The target is a DnaB-like N-terminal domain-containing DNA helicase protein from unclassified Acidobacteriota.

Target sequence: MPTREEILATEAKVLQAMCAGTPEGTVWDQGMLLLGAYPFQDVIHQLIFDTLQEINTDLPAVIRQQLAARLTRKGFPAVDTEKFLAASVLAGEEAVALMKKLREWSRGEVRPDATVR

Starting nanobody, numbered sequentially along the chain: QVQLVESGGGLVQAGGSLRLSCAASGSISSNNSYGWYRQAPGKQRELVAAINNGGSTLYADSVKGRFTISRDNAKNTVYLQMNSLKPGDTAVYYCNLRVLAGDEFGSYWGQGTQVTVSS

Folding the sequences together gives this model.
Amino acid sequence: MPTREEILATEAKVLQAMCAGTPEGTVWDQGMLLLGAYPFQDVIHQLIFDTLQEINTDLPAVIRQQLAARLTRKGFPAVDTEKFLAASVLAGEEAVALMKKLREWSRGEVRPDATVR
Amino acid sequence: QVQLVESGGGLVQAGGSLRLSCAASGSISSNNSYGWYRQAPGKQRELVAAINNGGSTLYADSVKGRFTISRDNAKNTVYLQMNSLKPGDTAVYYCNLRVLAGDEFGSYWGQGTQVTVSS
């Protein structure tokens, strides 16, 4: 079973990858598909994801321009957006695999060394 | 599936208090999060407070120090204690639950409960 810290770090990584995007746009599209109703375990991560849905674009320059401003307008000016706007080191396929892992962990089906249900 | 029913709204004088409840029914997995949202006439629905499964909370600046979100997992219920109410808190308040219901993750909303704060 993953630790809470491992889950939270993974949530941050997939959000960073969505904000950084890929030339093909697949990370953002897969994030919206796979995590659209996923209950993020960090309340800030949930707020970030919801704000990305409102921005509704995979363009990193627009996300960088709007994320903090939208959070401020929503009443959350103290949220540190630079953590999520930092460059992602994940390949697109690796980011999508982590999104799927978050879903599996949320179901309680998978240990790090266990057979997937 | 999952149904949410809010209660506890009403009319109250400025400076007063109300306690909202939201009872969730259905099969609810342990990994979930609740949020309270509000919508005033002519405005977009806005997040007021959120609480995750582990009890961590988040509050919009406009309500910090006045509102408290809490949850009772045994009753599948989330609460919003609203103190020092202001006329600007007047809105319909909605509860939201994000949870695995059956085989699908879902986002569920209650019908809303009216809160009116008179000056």

All structures and binding outcomes here are computational predictions, not measurements.

The first mutant combines T57L and L58F in the nanobody's CDR2 and is predicted to impair binding severely. In the parent, T57 only grazes target V43, while L58 rests against a hydrophobic patch of target V43, I44, L47 and F76. A phenyl ring may fit that patch poorly, but the mutant cannot be placed reliably, and neither mutation can be singled out.

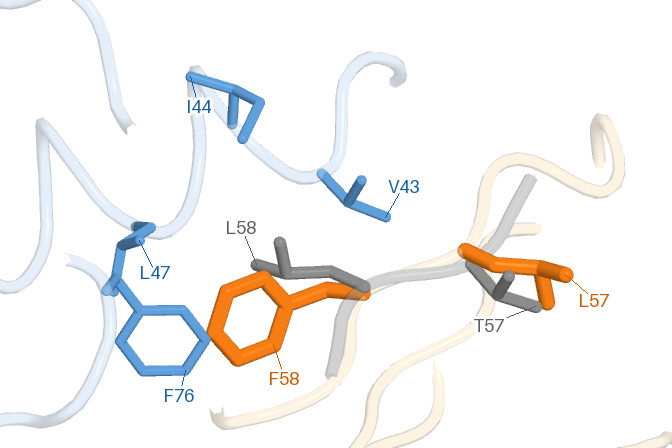
T57L and L58F overlaid on the parent's pose near target V43, I44, L47 and F76, with old side chains gray, new ones orange and target residues blue. Only one of the repeated predictions is pictured each time, with dashes for its possible hydrogen bonds; some don't hold up in repeat predictions, and the text doesn't count them.

Pairing N31L in CDR1 with R98K in CDR3 is also predicted to impair binding greatly. The parent's N31 hydrogen-bonds to target S106, and its R98 lies against target P39, hydrogen-bonds to Q46 and forms a salt bridge with D50. No dependable complex emerges, perhaps because leucine's side chain cannot hydrogen-bond and lysine lacks arginine's broad guanidinium group.

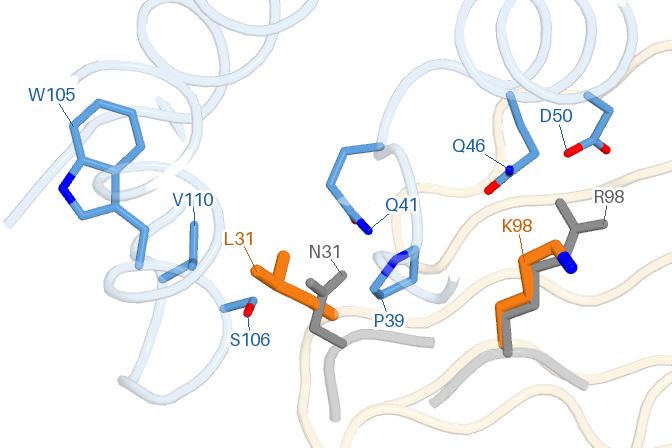
N31L and R98K with target P39, Q46, D50 and S106.

N52S, in CDR2, is predicted to impair binding sharply. N52 hydrogen-bonds to the backbone of target Q41 and sits against Q41 and V43. Serine is polar but shorter, so reduced contact could explain why this mutant's placement is uncertain.

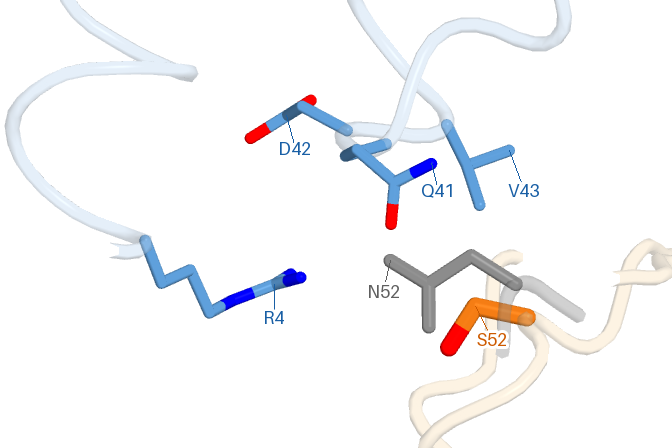
N52S beside target Q41, D42 and V43.

The CDR3 mutation L100R is predicted to impair binding, though less drastically. Like the leucine, the arginine leans on target R107, and it adds hydrogen bonds to target S106 and the R103 backbone. However, it brings positive charge close to both target arginines, and the hydrogen bonds from binder N31 and D103 disappear. These costs probably outweigh the new bonds.

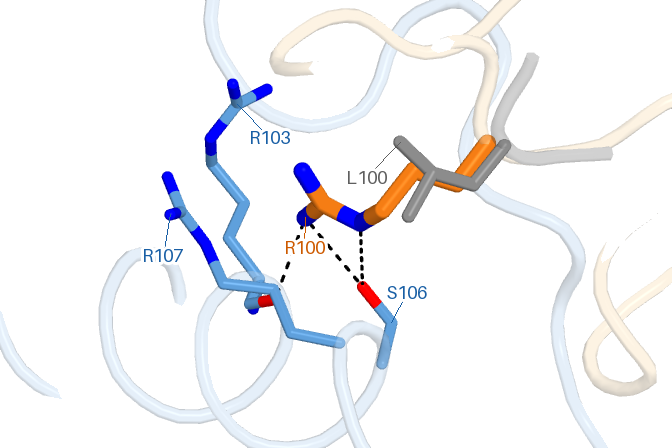
L100R among target R103, S106 and R107.

Together, N31D in CDR1 and E104D in CDR3 are predicted to impair binding heavily. Aspartate puts a charge where N31 hydrogen-bonds to target S106, whereas binder E104 has no stable contact to lose. That makes position 31 the likelier cause, though there is no trustworthy structure to check.

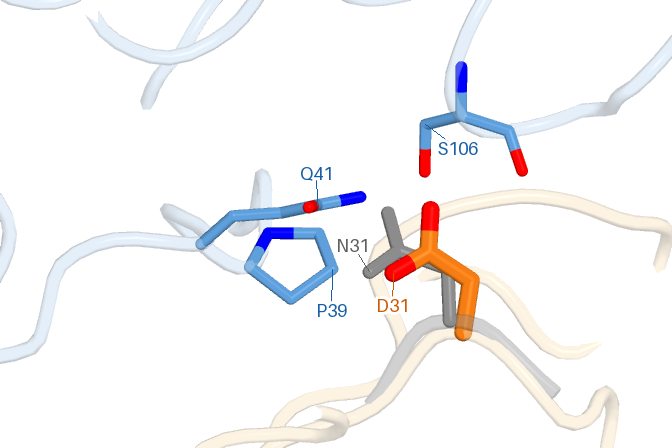
N31D overlaid on the parent's pose near target P39, Q41 and S106.

F105Y adds just a hydroxyl to CDR3, and is predicted to impair binding severely. F105 nestles among target A37, Y38, P39, R103 and S106. The mutant finds no clear docking position, suggesting that this site lacks room or a partner for the hydroxyl.

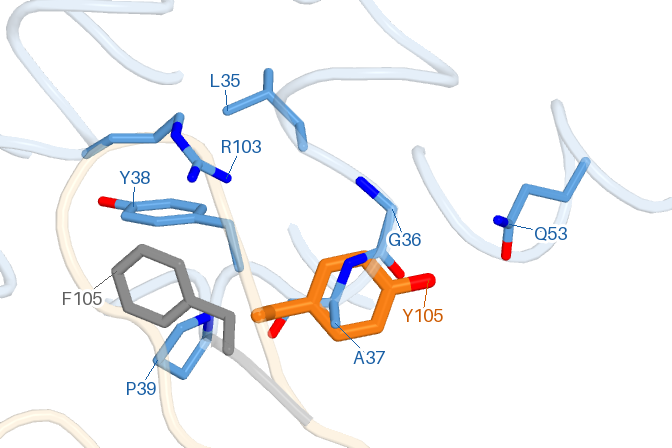
F105Y superimposed on the parent by target A37, Y38, P39 and R103.

On its own, L58F is predicted to impair binding greatly. The leucine's contacts with target V43, I44, L47 and F76 give way to an uncertain pose. This mutation is thus damaging even without T57L, plausibly because the ring is too bulky.

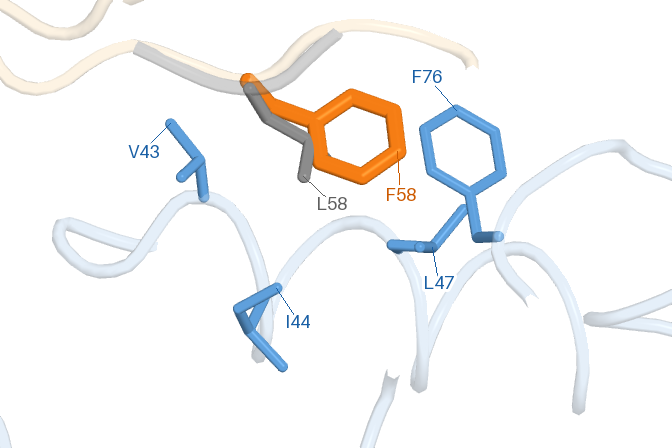
L58F overlaid on the parent's pose at target V43, I44, L47 and F76.

At the same position, L58I is likewise predicted to impair binding sharply. Isoleucine matches leucine in size but branches nearer the backbone. With no convincing fit for either substitute, the target's hydrophobic patch appears to select for shape.

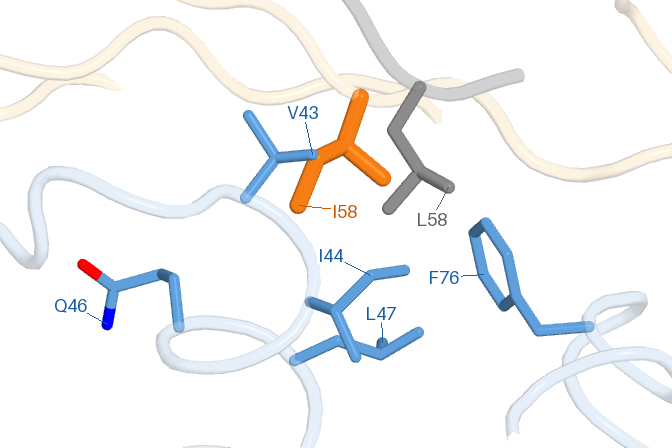
L58I facing target V43, I44, L47 and F76.

A mutant carrying N31L and the CDR3 mutation D103Q is predicted to impair binding heavily. Leucine removes the amide that bonds to target S106. Binder D103 holds target R107 through a backbone hydrogen bond, which glutamine could in principle keep, but the complex is too uncertain to separate the two effects.

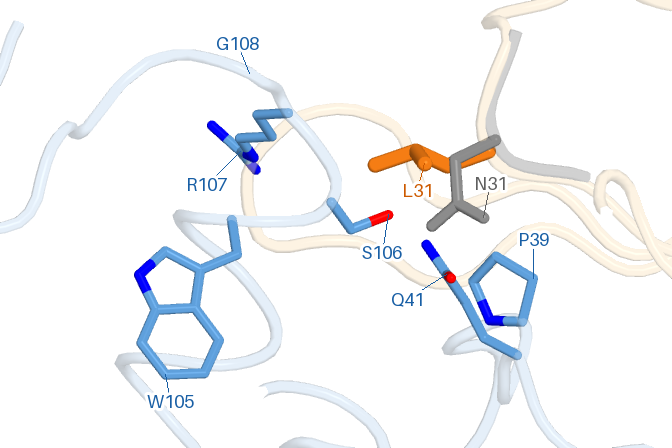
N31L superimposed on the parent near target P39, Q41, S106 and R107.

Combining N31D with F105W is predicted to impair binding severely. Both parent residues touch target S106, so a new charge and a larger ring arrive on neighboring surfaces. Either could account for the absence of a well-defined complex.

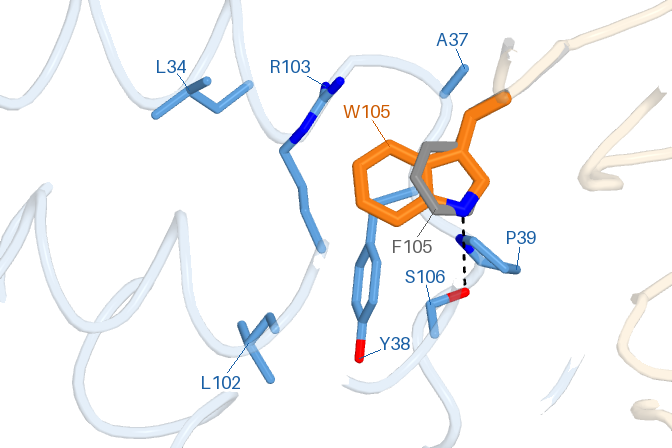
F105W with target A37, Y38, P39, R103 and S106.

Back in CDR2, N52T is predicted to impair binding greatly. Threonine is shorter than asparagine and branches early, so it may not reproduce the contacts with target Q41 and V43. Where this mutant sits remains unresolved.

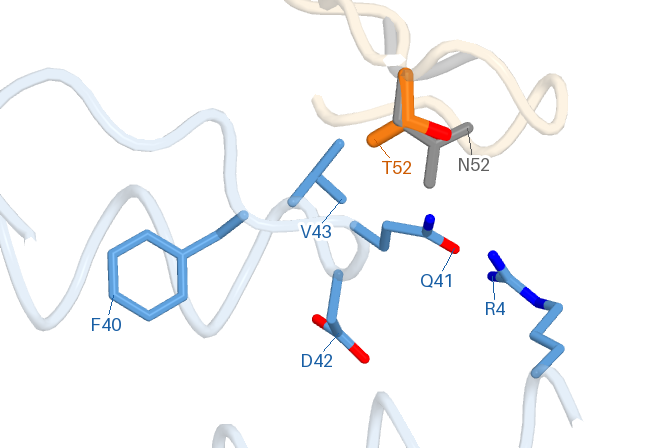
N52T overlaid on the parent's pose beside target Q41, D42 and V43.

F105W alone is predicted to impair binding by a wide margin. Tryptophan still touches target A37, P39, R103 and S106 but loses Y38. The nanobody shifts, and its N31 no longer bonds to S106. The larger ring seems to fit only by displacing the binder.

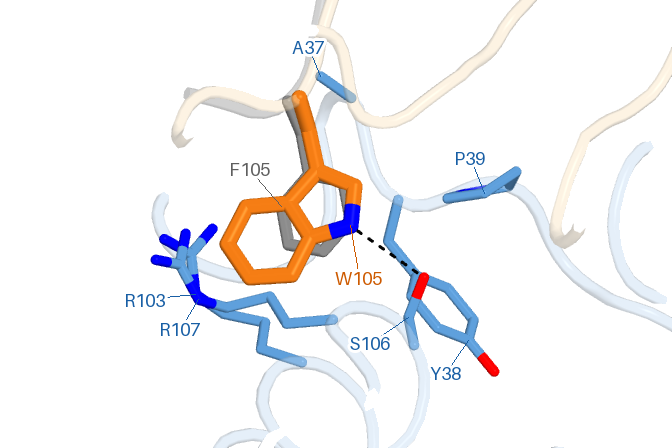
F105W amid target A37, Y38, P39, R103 and S106.

Pairing N31F with N52S is predicted to improve binding. F31 trades the hydrogen bond to target S106 for packing against Y38, P39, Q41 and S106. S52 keeps the bond to the target Q41 backbone but releases V43. Elsewhere, binder A50 now touches V43, S56 hydrogen-bonds to the V43 backbone, and E104 forms a salt bridge with target R103. Since N52S alone is harmful, the ring's broad contact probably makes serine acceptable, although N31F is not tested separately. This double mutant becomes the parent.

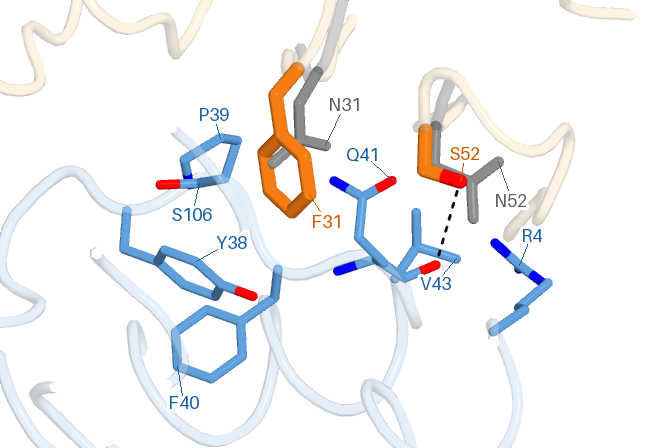
N31F and N52S with target Y38, P39, Q41, V43 and S106.

In this new parent, L100F with F105Y is predicted to impair binding severely. These CDR3 positions ordinarily lie against target R107 and the site around Y38, respectively, and the mutant has no reliable placement. The tyrosine may again be responsible, leaving the effect of L100F unknown.

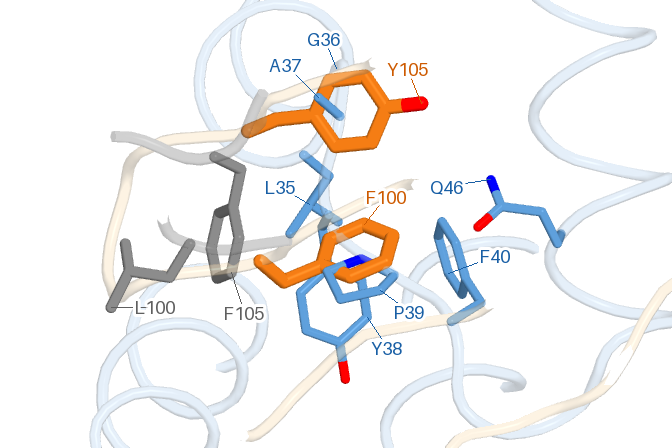
L100F and F105Y superimposed on the parent, with target A37, Y38 and P39.

The CDR2 pair S56A and L58F is predicted to impair binding sharply. Alanine lacks a hydroxyl where S56 bonds to the target V43 backbone, and phenylalanine again replaces the leucine lying on target V43, L47 and F76. Both may contribute to the poorly defined complex.

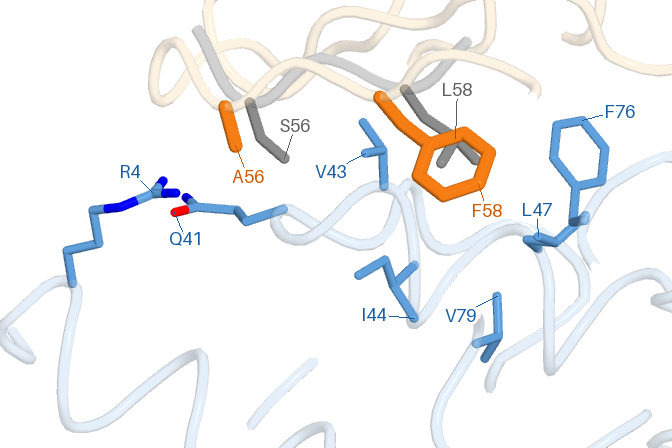
S56A and L58F near target V43, I44, L47 and F76.

N53R, also in CDR2, is predicted to impair binding heavily. N53 merely brushes target Q41, and the mutant cannot be positioned with confidence, so the contacts do not explain this result.

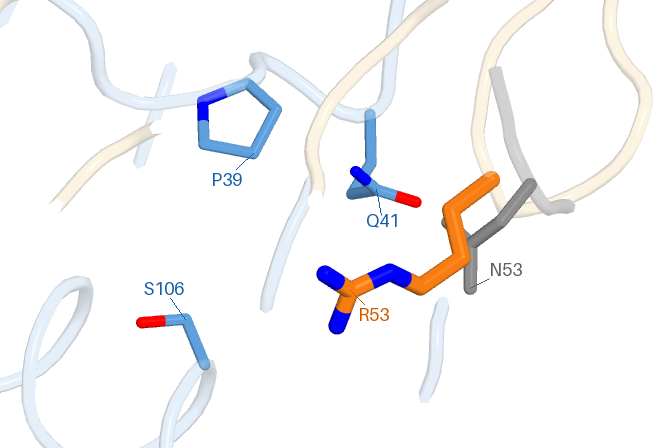
N53R overlaid on the parent's pose near target P39, Q41 and S106.

Introducing S33Y in CDR1 with D103R in CDR3 is predicted to impair binding greatly. S33 only skims target P39, F40 and Q46, whereas tyrosine presses against V43 and Q46. D103 has a backbone hydrogen bond and, in this parent, a salt bridge with target R107, which the new arginine hardly touches. Binder F31 also loses target P39, and S56 loses its bond to V43. Crowding and charge reversal are both plausible causes.

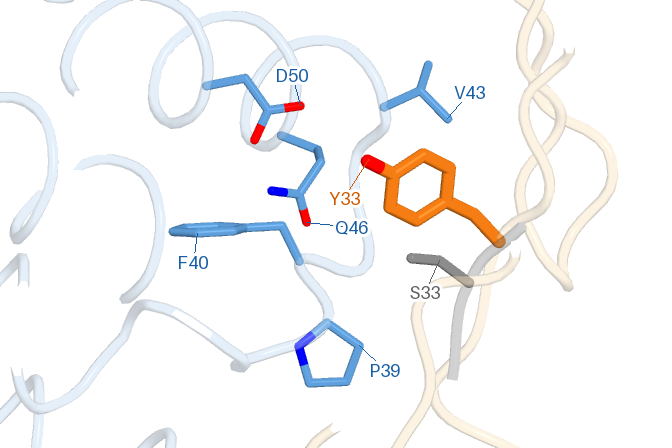
S33Y beside target P39, F40, V43 and Q46.

At the same CDR1 position, S33N is predicted to improve binding greatly. Where serine makes only glancing contact, asparagine hydrogen-bonds to target Q46 and the F40 backbone. Its amide seems long enough to reach both without tyrosine's bulk. Binder L58 regains target I44, while R98 gives up its hydrogen bond to Q46 and E104 its salt bridge with target R103, apparently affordable losses. The mutation is kept.

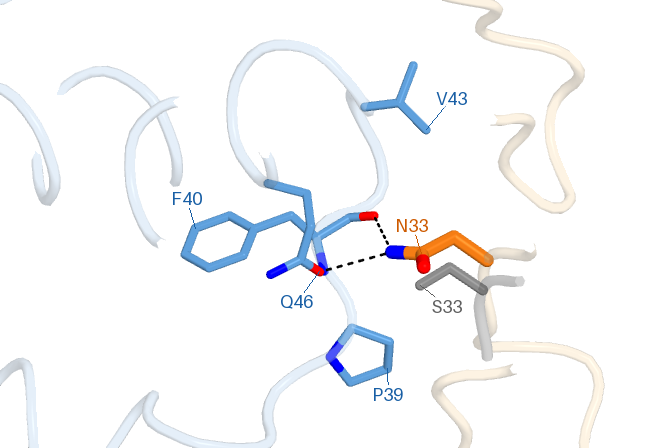
S33N beside target P39, F40, V43 and Q46.

The best design carries N31F, S33N and N52S. Its interface is modelled with confidence, and it is predicted to bind far better than the starting nanobody.

Final sequence: QVQLVESGGGLVQAGGSLRLSCAASGSISSFNNYGWYRQAPGKQRELVAAISNGGSTLYADSVKGRFTISRDNAKNTVYLQMNSLKPGDTAVYYCNLRVLAGDEFGSYWGQGTQVTVSS

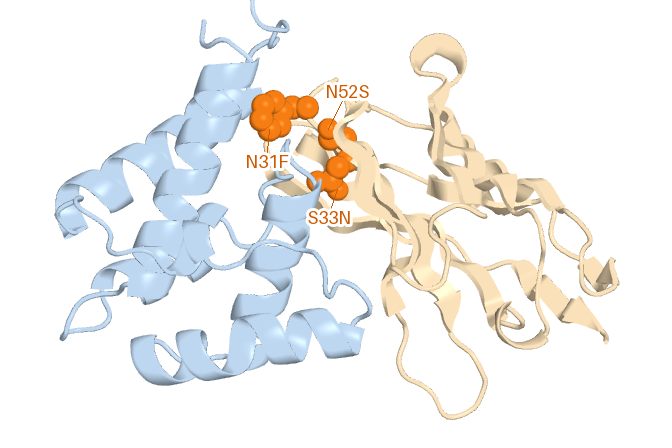
The final complex, with the target pale blue, the binder pale orange and the side chains of F31, N33 and S52 as orange spheres.

Against this target, the predictions favor closely fitted hydrophobic side chains alongside small polar ones that reach the target's backbone. In CDR1, that means phenylalanine at 31, covering target I7, Y38, P39, Q41 and S106, and asparagine at 33, bonding to F40 and Q46. In CDR2, serines at 52 and 56 bond to the backbone of target Q41 and V43, though S52 is favored only alongside F31. Position 58 prefers leucine for the patch of target V43, I44, L47 and F76, with the binder's framework residues L47, A60 and D61 adding contacts around F76. In CDR3, the predictions favor keeping F105 beside target Y38 and P39, R98 paired with target D50, and L100 and D103 against target R107.

They argue against positive charge near target R103 and R107, arginine at binder position 53, and even conservative replacements at 58 and 105. The gains come instead from mutants that give lightly engaged CDR1 positions more contact while leaving those two well-packed residues intact.